Biochemist: The target is a cold-shock domain (CSD) protein from unclassified Acidobacteriota, possibly just one domain of it: MTGIVKKIDAQGFGIIDGADGSKVPFIRSDVMNRHILEPGQKVIFSVRRVKDQAFAENVVVMREQHNW

The starting design is a 93-residue minibinder: SPKTPAEFEEARMQALLTLLYNYKQLERYKRVLKGKASAGHKALIERAEKLIGEFLDLYSAGKSPKELNAVLKKLRAVLRPLKAAARAVEAAQ

Structure prediction before any mutation:
Amino acid sequence: MTGIVKKIDAQGFGIIDGADGSKVPFIRSDVMNRHILEPGQKVIFSVRRVKDQAFAENVVVMREQHNW
Amino acid sequence: SPKTPAEFEEARMQALLTLLYNYKQLERYKRVLKGKASAGHKALIERAEKLIGEFLDLYSAGKSPKELNAVLKKLRAVLRPLKAAARAVEAAQ
Repeated sequence: MTGIVKKIDAQGFGIIDGADGSKVPFIRSDVMNRHILEPGQKVIFSVRRVKDQAFAENVVVMREQHNW
Repeated sequence: SPKTPAEFEEARMQALLTLLYNYKQLERYKRVLKGKASAGHKALIERAEKLIGEFLDLYSAGKSPKELNAVLKKLRAVLRPLKAAARAVEAAQ
């Protein structure tokens, strides 16, 4: 799934605005590599569901040239 | 306590993020304890999983941060002995 980082706090808790309109929580330990996430960055991620609650895993920043 | 609807929703989301952290810790403890858990530890794992389910039911029903954090308090109490057990197994390796 793709989305845009809405926020990430100093504790490493973050929210992604998913392309399907969902708000998907994630934590810093689920971000691949040592990427520093910033609000507005486009990401690709896996969705894990626990009792129908979605969480983001394997979060990777997409390149800025990925416009189409 | 939250003063506005935006602060209320932010506190609910913060509780959900805290649940995600504790869920990930439980998964780690289960992996470390696999094949080594006592009957008492297995019962604590089951209780932790039940509390996670209860949290998610309350969250989807729109319940307050106070109600959500009360479940998190119970969950942390169950996770403490599991953390201790997992650390003991890791130290013996």

How does it sit?

Structural biologist: Every structure and effect here is computed by a model, not measured. The binder lays its first helix across the target's strands. Its Met13, Leu16, Leu17 and Leu20 cover a largely hydrophobic patch that includes target Phe13, Ile15, Pro25, Phe26, Ile27 and Phe55, while its Tyr23 lies against target Arg48 and Val50. Salt bridges join binder Glu10 to target Lys7, binder Lys24 to target Asp30 and Glu57, and binder Glu27 to target Arg48. From the second helix, Leu56 and Asp57 meet the region around the target's Lys51 loop.

Biochemist: Is L17I+L20I predicted to improve on that design?

Structural biologist: No, it is a predicted step backward. Binder Leu17 rests on target Phe13 and Pro25, and Leu20 on target Phe26, Ile27 and Phe55. With isoleucines, the model cannot place the binder reliably. Branching near the backbone may suit the helix or the patch less well, though either replacement could be responsible.

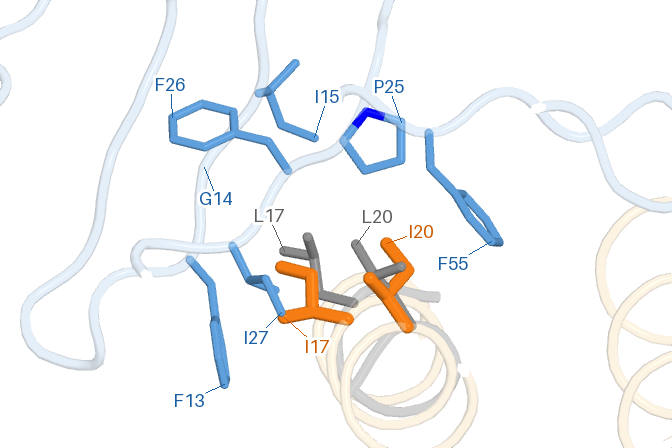
L17I+L20I near target Phe13, Pro25, Ile27 and Phe55, with old side chains gray, new ones orange and target residues blue. Here and below, any dashes link polar atoms that lie close in one sampled model; the text goes by what most predictions agree on, which may be fewer bonds.

Biochemist: Should I worry that L20M+I52W might wreck binding?

Structural biologist: Binding is predicted to worsen, yes. Methionine puts a more flexible chain in Leu20's central spot, and tryptophan adds bulk to the second helix, where Ile52 has no consistent contact with the target. The variant's position is uncertain, so I can't separate the two effects.

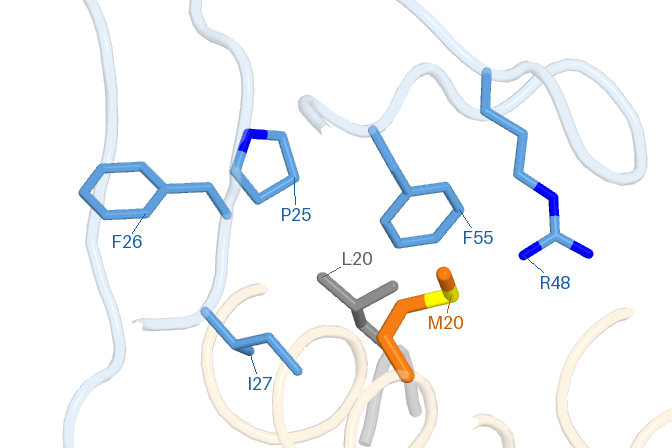
L20M with target Phe26, Ile27 and Phe55.

Biochemist: Would Q14H+D57N lose grip on the target?

Structural biologist: No, its predicted grip stays about the same. Binder Gln14 only grazes target Asp9 and Phe13, whereas histidine leans on Phe13 and hydrogen-bonds to target Gln11. Meanwhile, neutral Asn57 gives up the salt bridge to target Lys51, and binder Leu16 leaves target Pro25. Gains and losses may cancel. The starting design stays.

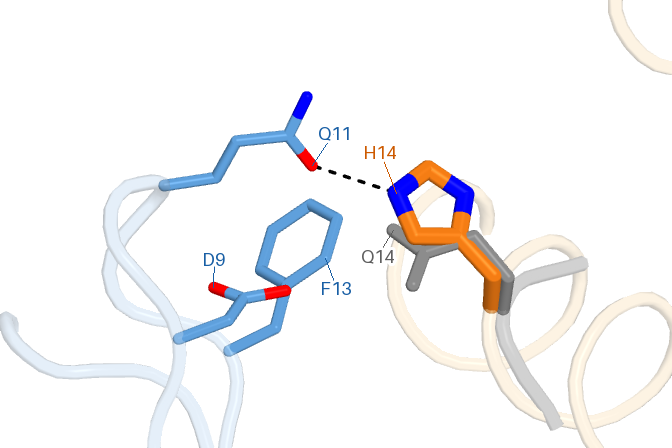
Q14H with target Asp9, Gln11 and Phe13.

Biochemist: Is I52E+G53K an improvement on the best design so far?

Structural biologist: No, the prediction is worse, and no dependable binding arrangement emerges. Binder Gly53 just brushes target Lys51, so a lysine there could bring crowding and repulsion. Putting a charge in place of Ile52 might also disturb the binder's own packing.

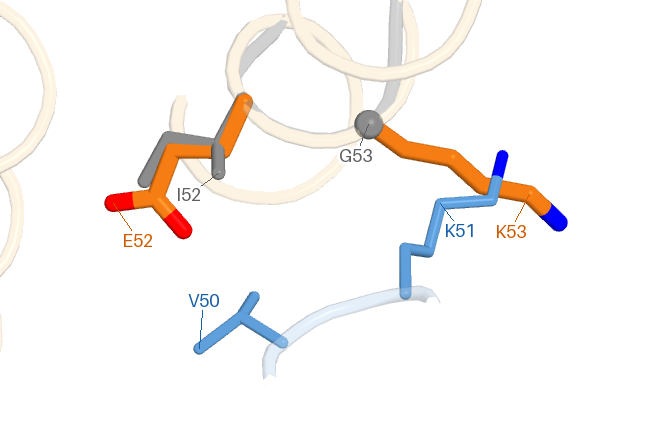
I52E+G53K laid onto the earlier design's pose, near target Val50 and Lys51.

Biochemist: Is T18E a threat to binding?

Structural biologist: No, it seems to leave predicted binding about where it is. Binder Thr18 makes only glancing contact with target Phe13, so there may be little to lose. The model is unsure how this variant docks, however, which makes the tie doubtful. It isn't kept.

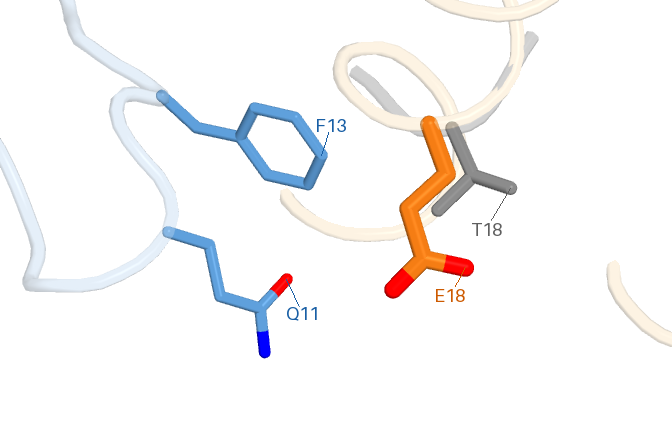
T18E beside target Gln11 and Phe13.

Biochemist: Would L17K+L20G loosen the grip?

Structural biologist: Yes, the computed grip loosens, with no trustworthy placement of the binder. Lysine brings a charge to target Phe13 and Pro25, while glycine removes the side chain covering target Phe26, Ile27 and Phe55 and tends to destabilize helices. Either could account for it.

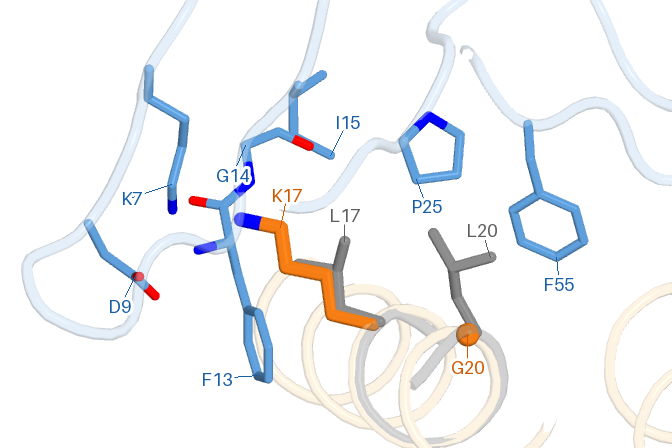
L17K+L20G laid onto the earlier design's pose, near target Phe13, Pro25 and Phe55.

Biochemist: Does L17E+E27I come out ahead?

Structural biologist: No, it is predicted to fall behind. Glutamate puts a charge where binder Leu17 meets nonpolar surface, and isoleucine cannot make Glu27's salt bridge to target Arg48. Both are plausible costs, but the modelled complex is too uncertain to show the new contacts.

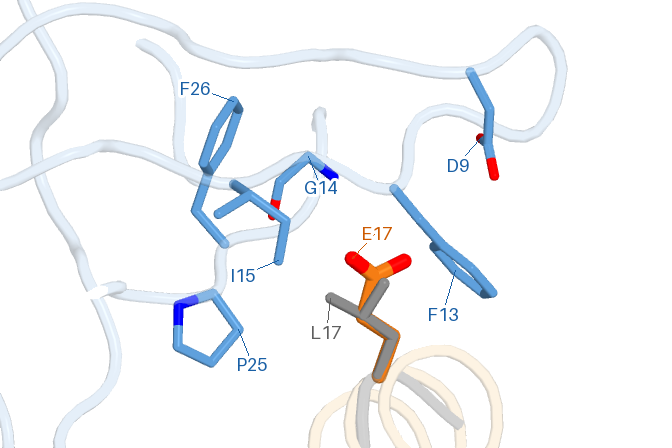
L17E laid onto the earlier design's pose, near target Phe13, Gly14 and Pro25.

Biochemist: I'm worried L17H might harm binding. Should I be?

Structural biologist: No, it is predicted to enhance it. Histidine keeps the leucine's packing against target Phe13 and Pro25 and adds a hydrogen bond to the backbone of target Gly14. Binder Tyr21 also settles against target Ile27. A compact ring that both packs and satisfies a backbone polar group appears to suit this spot. This becomes the best design so far.

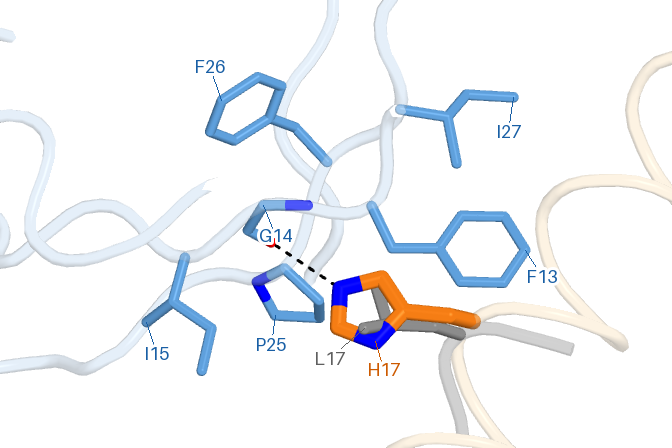
L17H with target Phe13, Gly14 and Pro25.

Biochemist: With H17Y made on that design, would it lose grip?

Structural biologist: Yes, the predicted grip is far weaker, and the model no longer finds a convincing fit. Tyrosine is longer, with its polar group at the tip, so it probably cannot nestle against target Phe13 and Pro25 while bonding to Gly14. His17 stays.

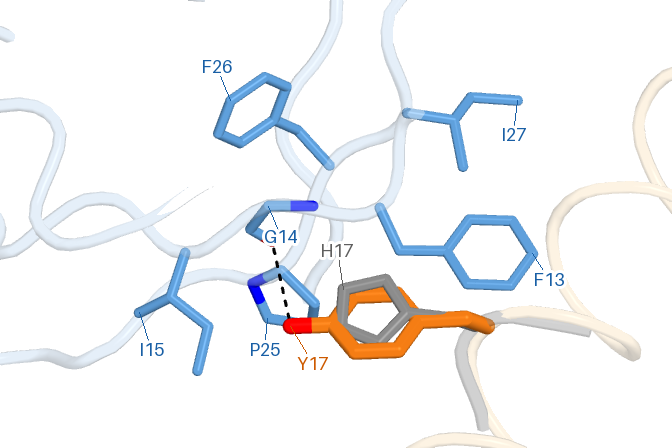
H17Y with target Phe13, Gly14 and Pro25.

Biochemist: Is Y23F+S60K predicted to beat the best design so far?

Structural biologist: Yes, it is a predicted improvement. Binder Tyr23 enters this round lying against target Arg48 and Val50, and phenylalanine does the same without the hydroxyl. Binder Ser60 has no lasting target contact, but lysine reaches from the second helix to form a salt bridge with target Asp52. That bridge is a plausible contributor, though neither replacement is tested alone. Both carry forward.

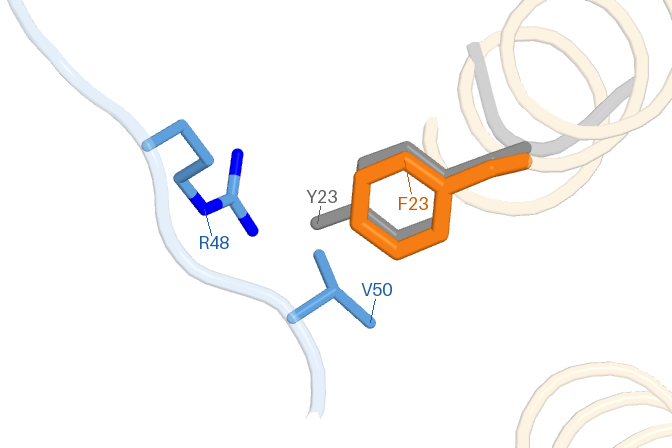
Y23F against target Arg48 and Val50.

Biochemist: Should I worry about L26A+R76K?

Structural biologist: No, binding is expected to strengthen, and both are kept. Neither binder position, 26 in the first helix or 76 in the third, holds a steady target contact before or after. Binder Gln14 gains a hydrogen bond to target Gln11, so the effect may be indirect, but the contacts don't really explain it.

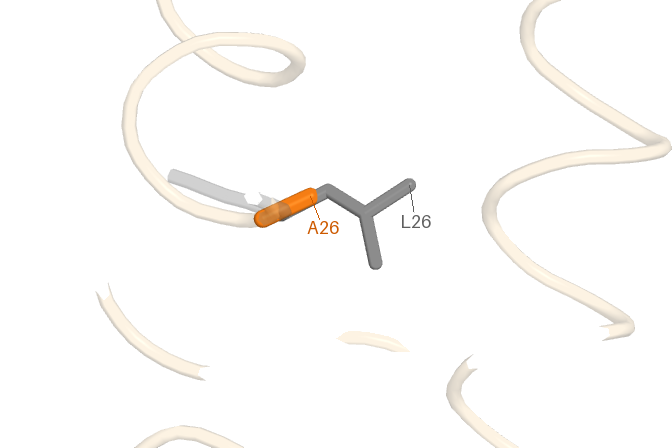
L26A, with no target residue close enough to be drawn.

Biochemist: Would L56P cost the binder some grip?

Structural biologist: Yes, its modelled grip loosens, so Leu56 stays. Proline touches the same target residues as leucine: Val50, Lys51 and Gln53. The contacts therefore offer no explanation, but proline lacks a backbone hydrogen-bond donor and may strain the second helix.

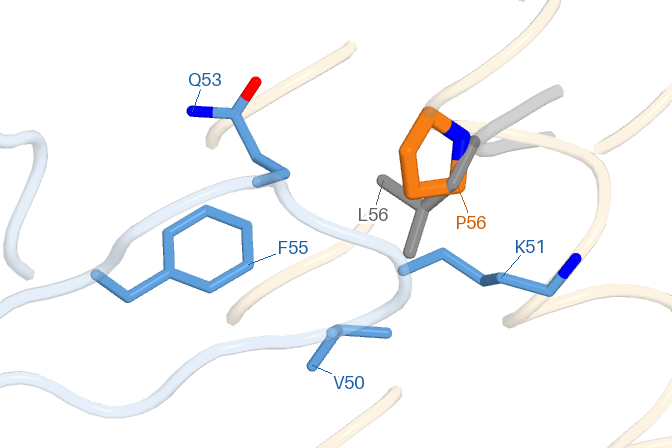
L56P with target Val50, Lys51 and Gln53.

Biochemist: Is L16Y an improvement?

Structural biologist: No, it is a large predicted step backward. Binder Leu16 sits against target Gln53 and Phe55. Tyrosine keeps Gln53, reaches target Pro25 and hydrogen-bonds to the backbone of target Ala54, but loses Phe55. Elsewhere, binder Phe23 picks up Phe55, binder Glu27 comes near the like-charged target Glu57, and the bond from binder Gln14 to target Gln11 disappears. The larger ring seems to shift the interface at a cost its new hydrogen bond cannot repay.

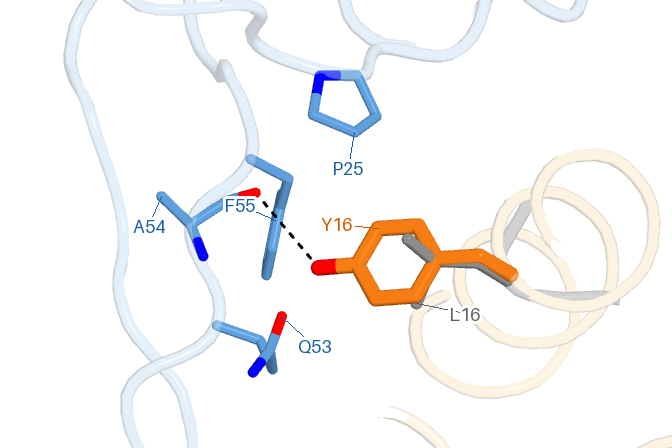
L16Y with target Pro25, Gln53, Ala54 and Phe55.

Biochemist: Might L19F+E27L damage binding?

Structural biologist: Yes, binding is predicted to worsen. Phe19 makes fuller contact with target Phe55 than the binder's leucine does, but Leu27 only skims target Arg48, with no salt bridge. Binder Lys60 also trades its bridge to target Asp52 for a hydrogen bond to the backbone of target Lys51. The lost charge pairs may outweigh the added packing, though Phe19's own effect is unknown.

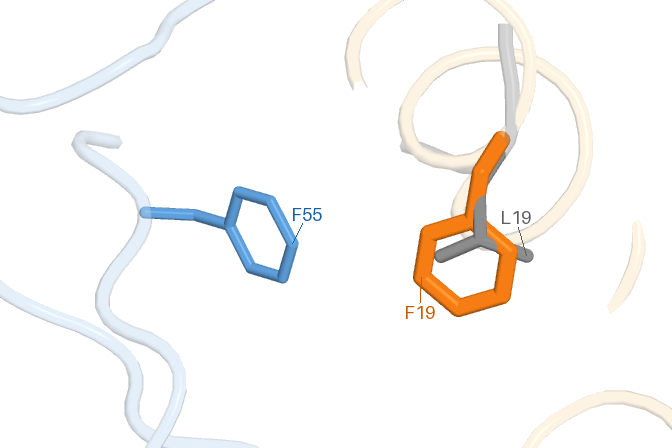
L19F against target Phe55.

Biochemist: If F23K were made, would the grip loosen?

Structural biologist: Yes, it is predicted to loosen greatly. The binder's ring no longer covers target Arg48 and Val50, and lysine instead sets a positive charge beside that arginine. Lost packing and repulsion probably both matter, despite binder Asp57 gaining packing against target Lys51.

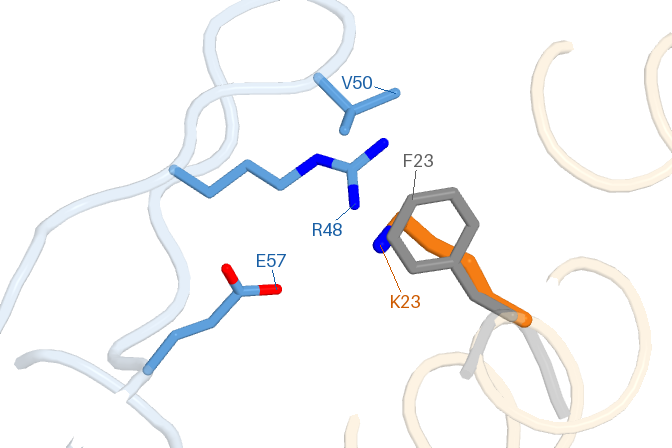
F23K with target Arg48, Val50 and Glu57.

Biochemist: Does E27F improve on the best design so far?

Structural biologist: No, the prediction is far worse. Phenylalanine hardly reaches target Arg48, where glutamate forms a salt bridge. Binder Gln14 gains a hydrogen bond to target Asp9, but binder Lys60 loses its bridge to target Asp52. This lone replacement agrees with the paired ones involving Ile27 and Leu27 on the binder, suggesting that the position needs its negative charge.

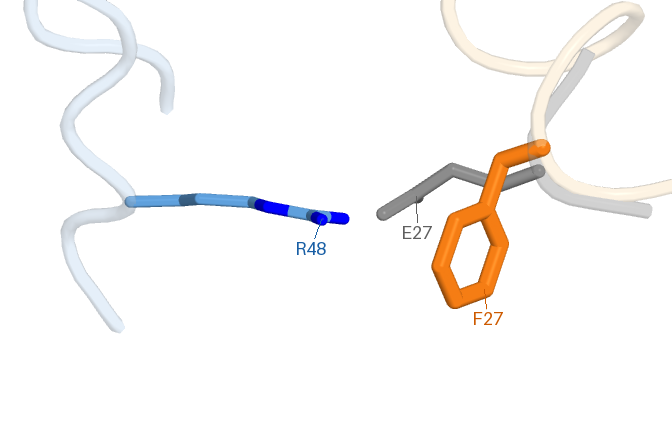
E27F beside target Arg48.

Biochemist: Which design is best overall?

Structural biologist: The one carrying L17H+Y23F+L26A+S60K+R76K, which is predicted to bind far better than the start and has a confidently modelled interface: SPKTPAEFEEARMQALHTLLYNFKQAERYKRVLKGKASAGHKALIERAEKLIGEFLDLYKAGKSPKELNAVLKKLKAVLRPLKAAARAVEAAQ

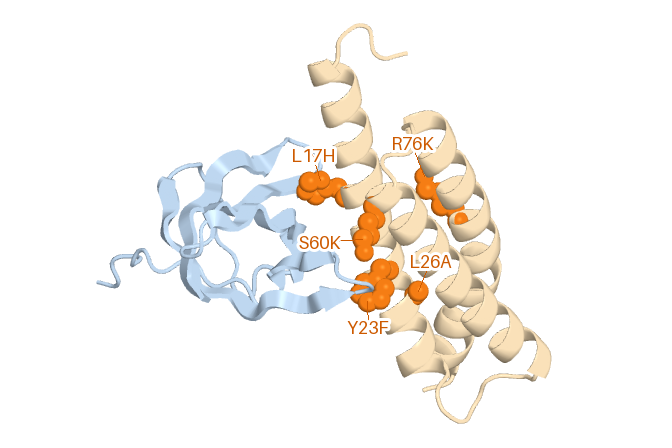
The whole final complex, with the target pale blue, the binder pale orange and side chains that differ from the start as orange spheres.

Biochemist: What does this target want from a binder?

Structural biologist: The predictions favor a helix lying closely across the target's hydrophobic patch. At binder position 17, they favor histidine, packed against target Phe13, Ile15 and Pro25 and bonded to the backbone of Gly14. They favor leucine at 16, against target Gln53 and Phe55, and leucine at 20, over target Phe26, Ile27 and Phe55, although 20 is only ever changed in pairs. An aromatic ring at 23 covers target Arg48 and Val50, and Leu56 holds the second helix against target Val50, Lys51 and Gln53.

Around that core, they favor complementary charges, most clearly binder Glu27 against target Arg48. The best design also pairs binder Lys24 with target Asp30 and Glu57, Asp57 with target Lys51, and Lys60 with target Asp52. They disfavor bulky tyrosine at 16 or 17, lysine at 23, hydrophobic residues at 27 and proline at 56.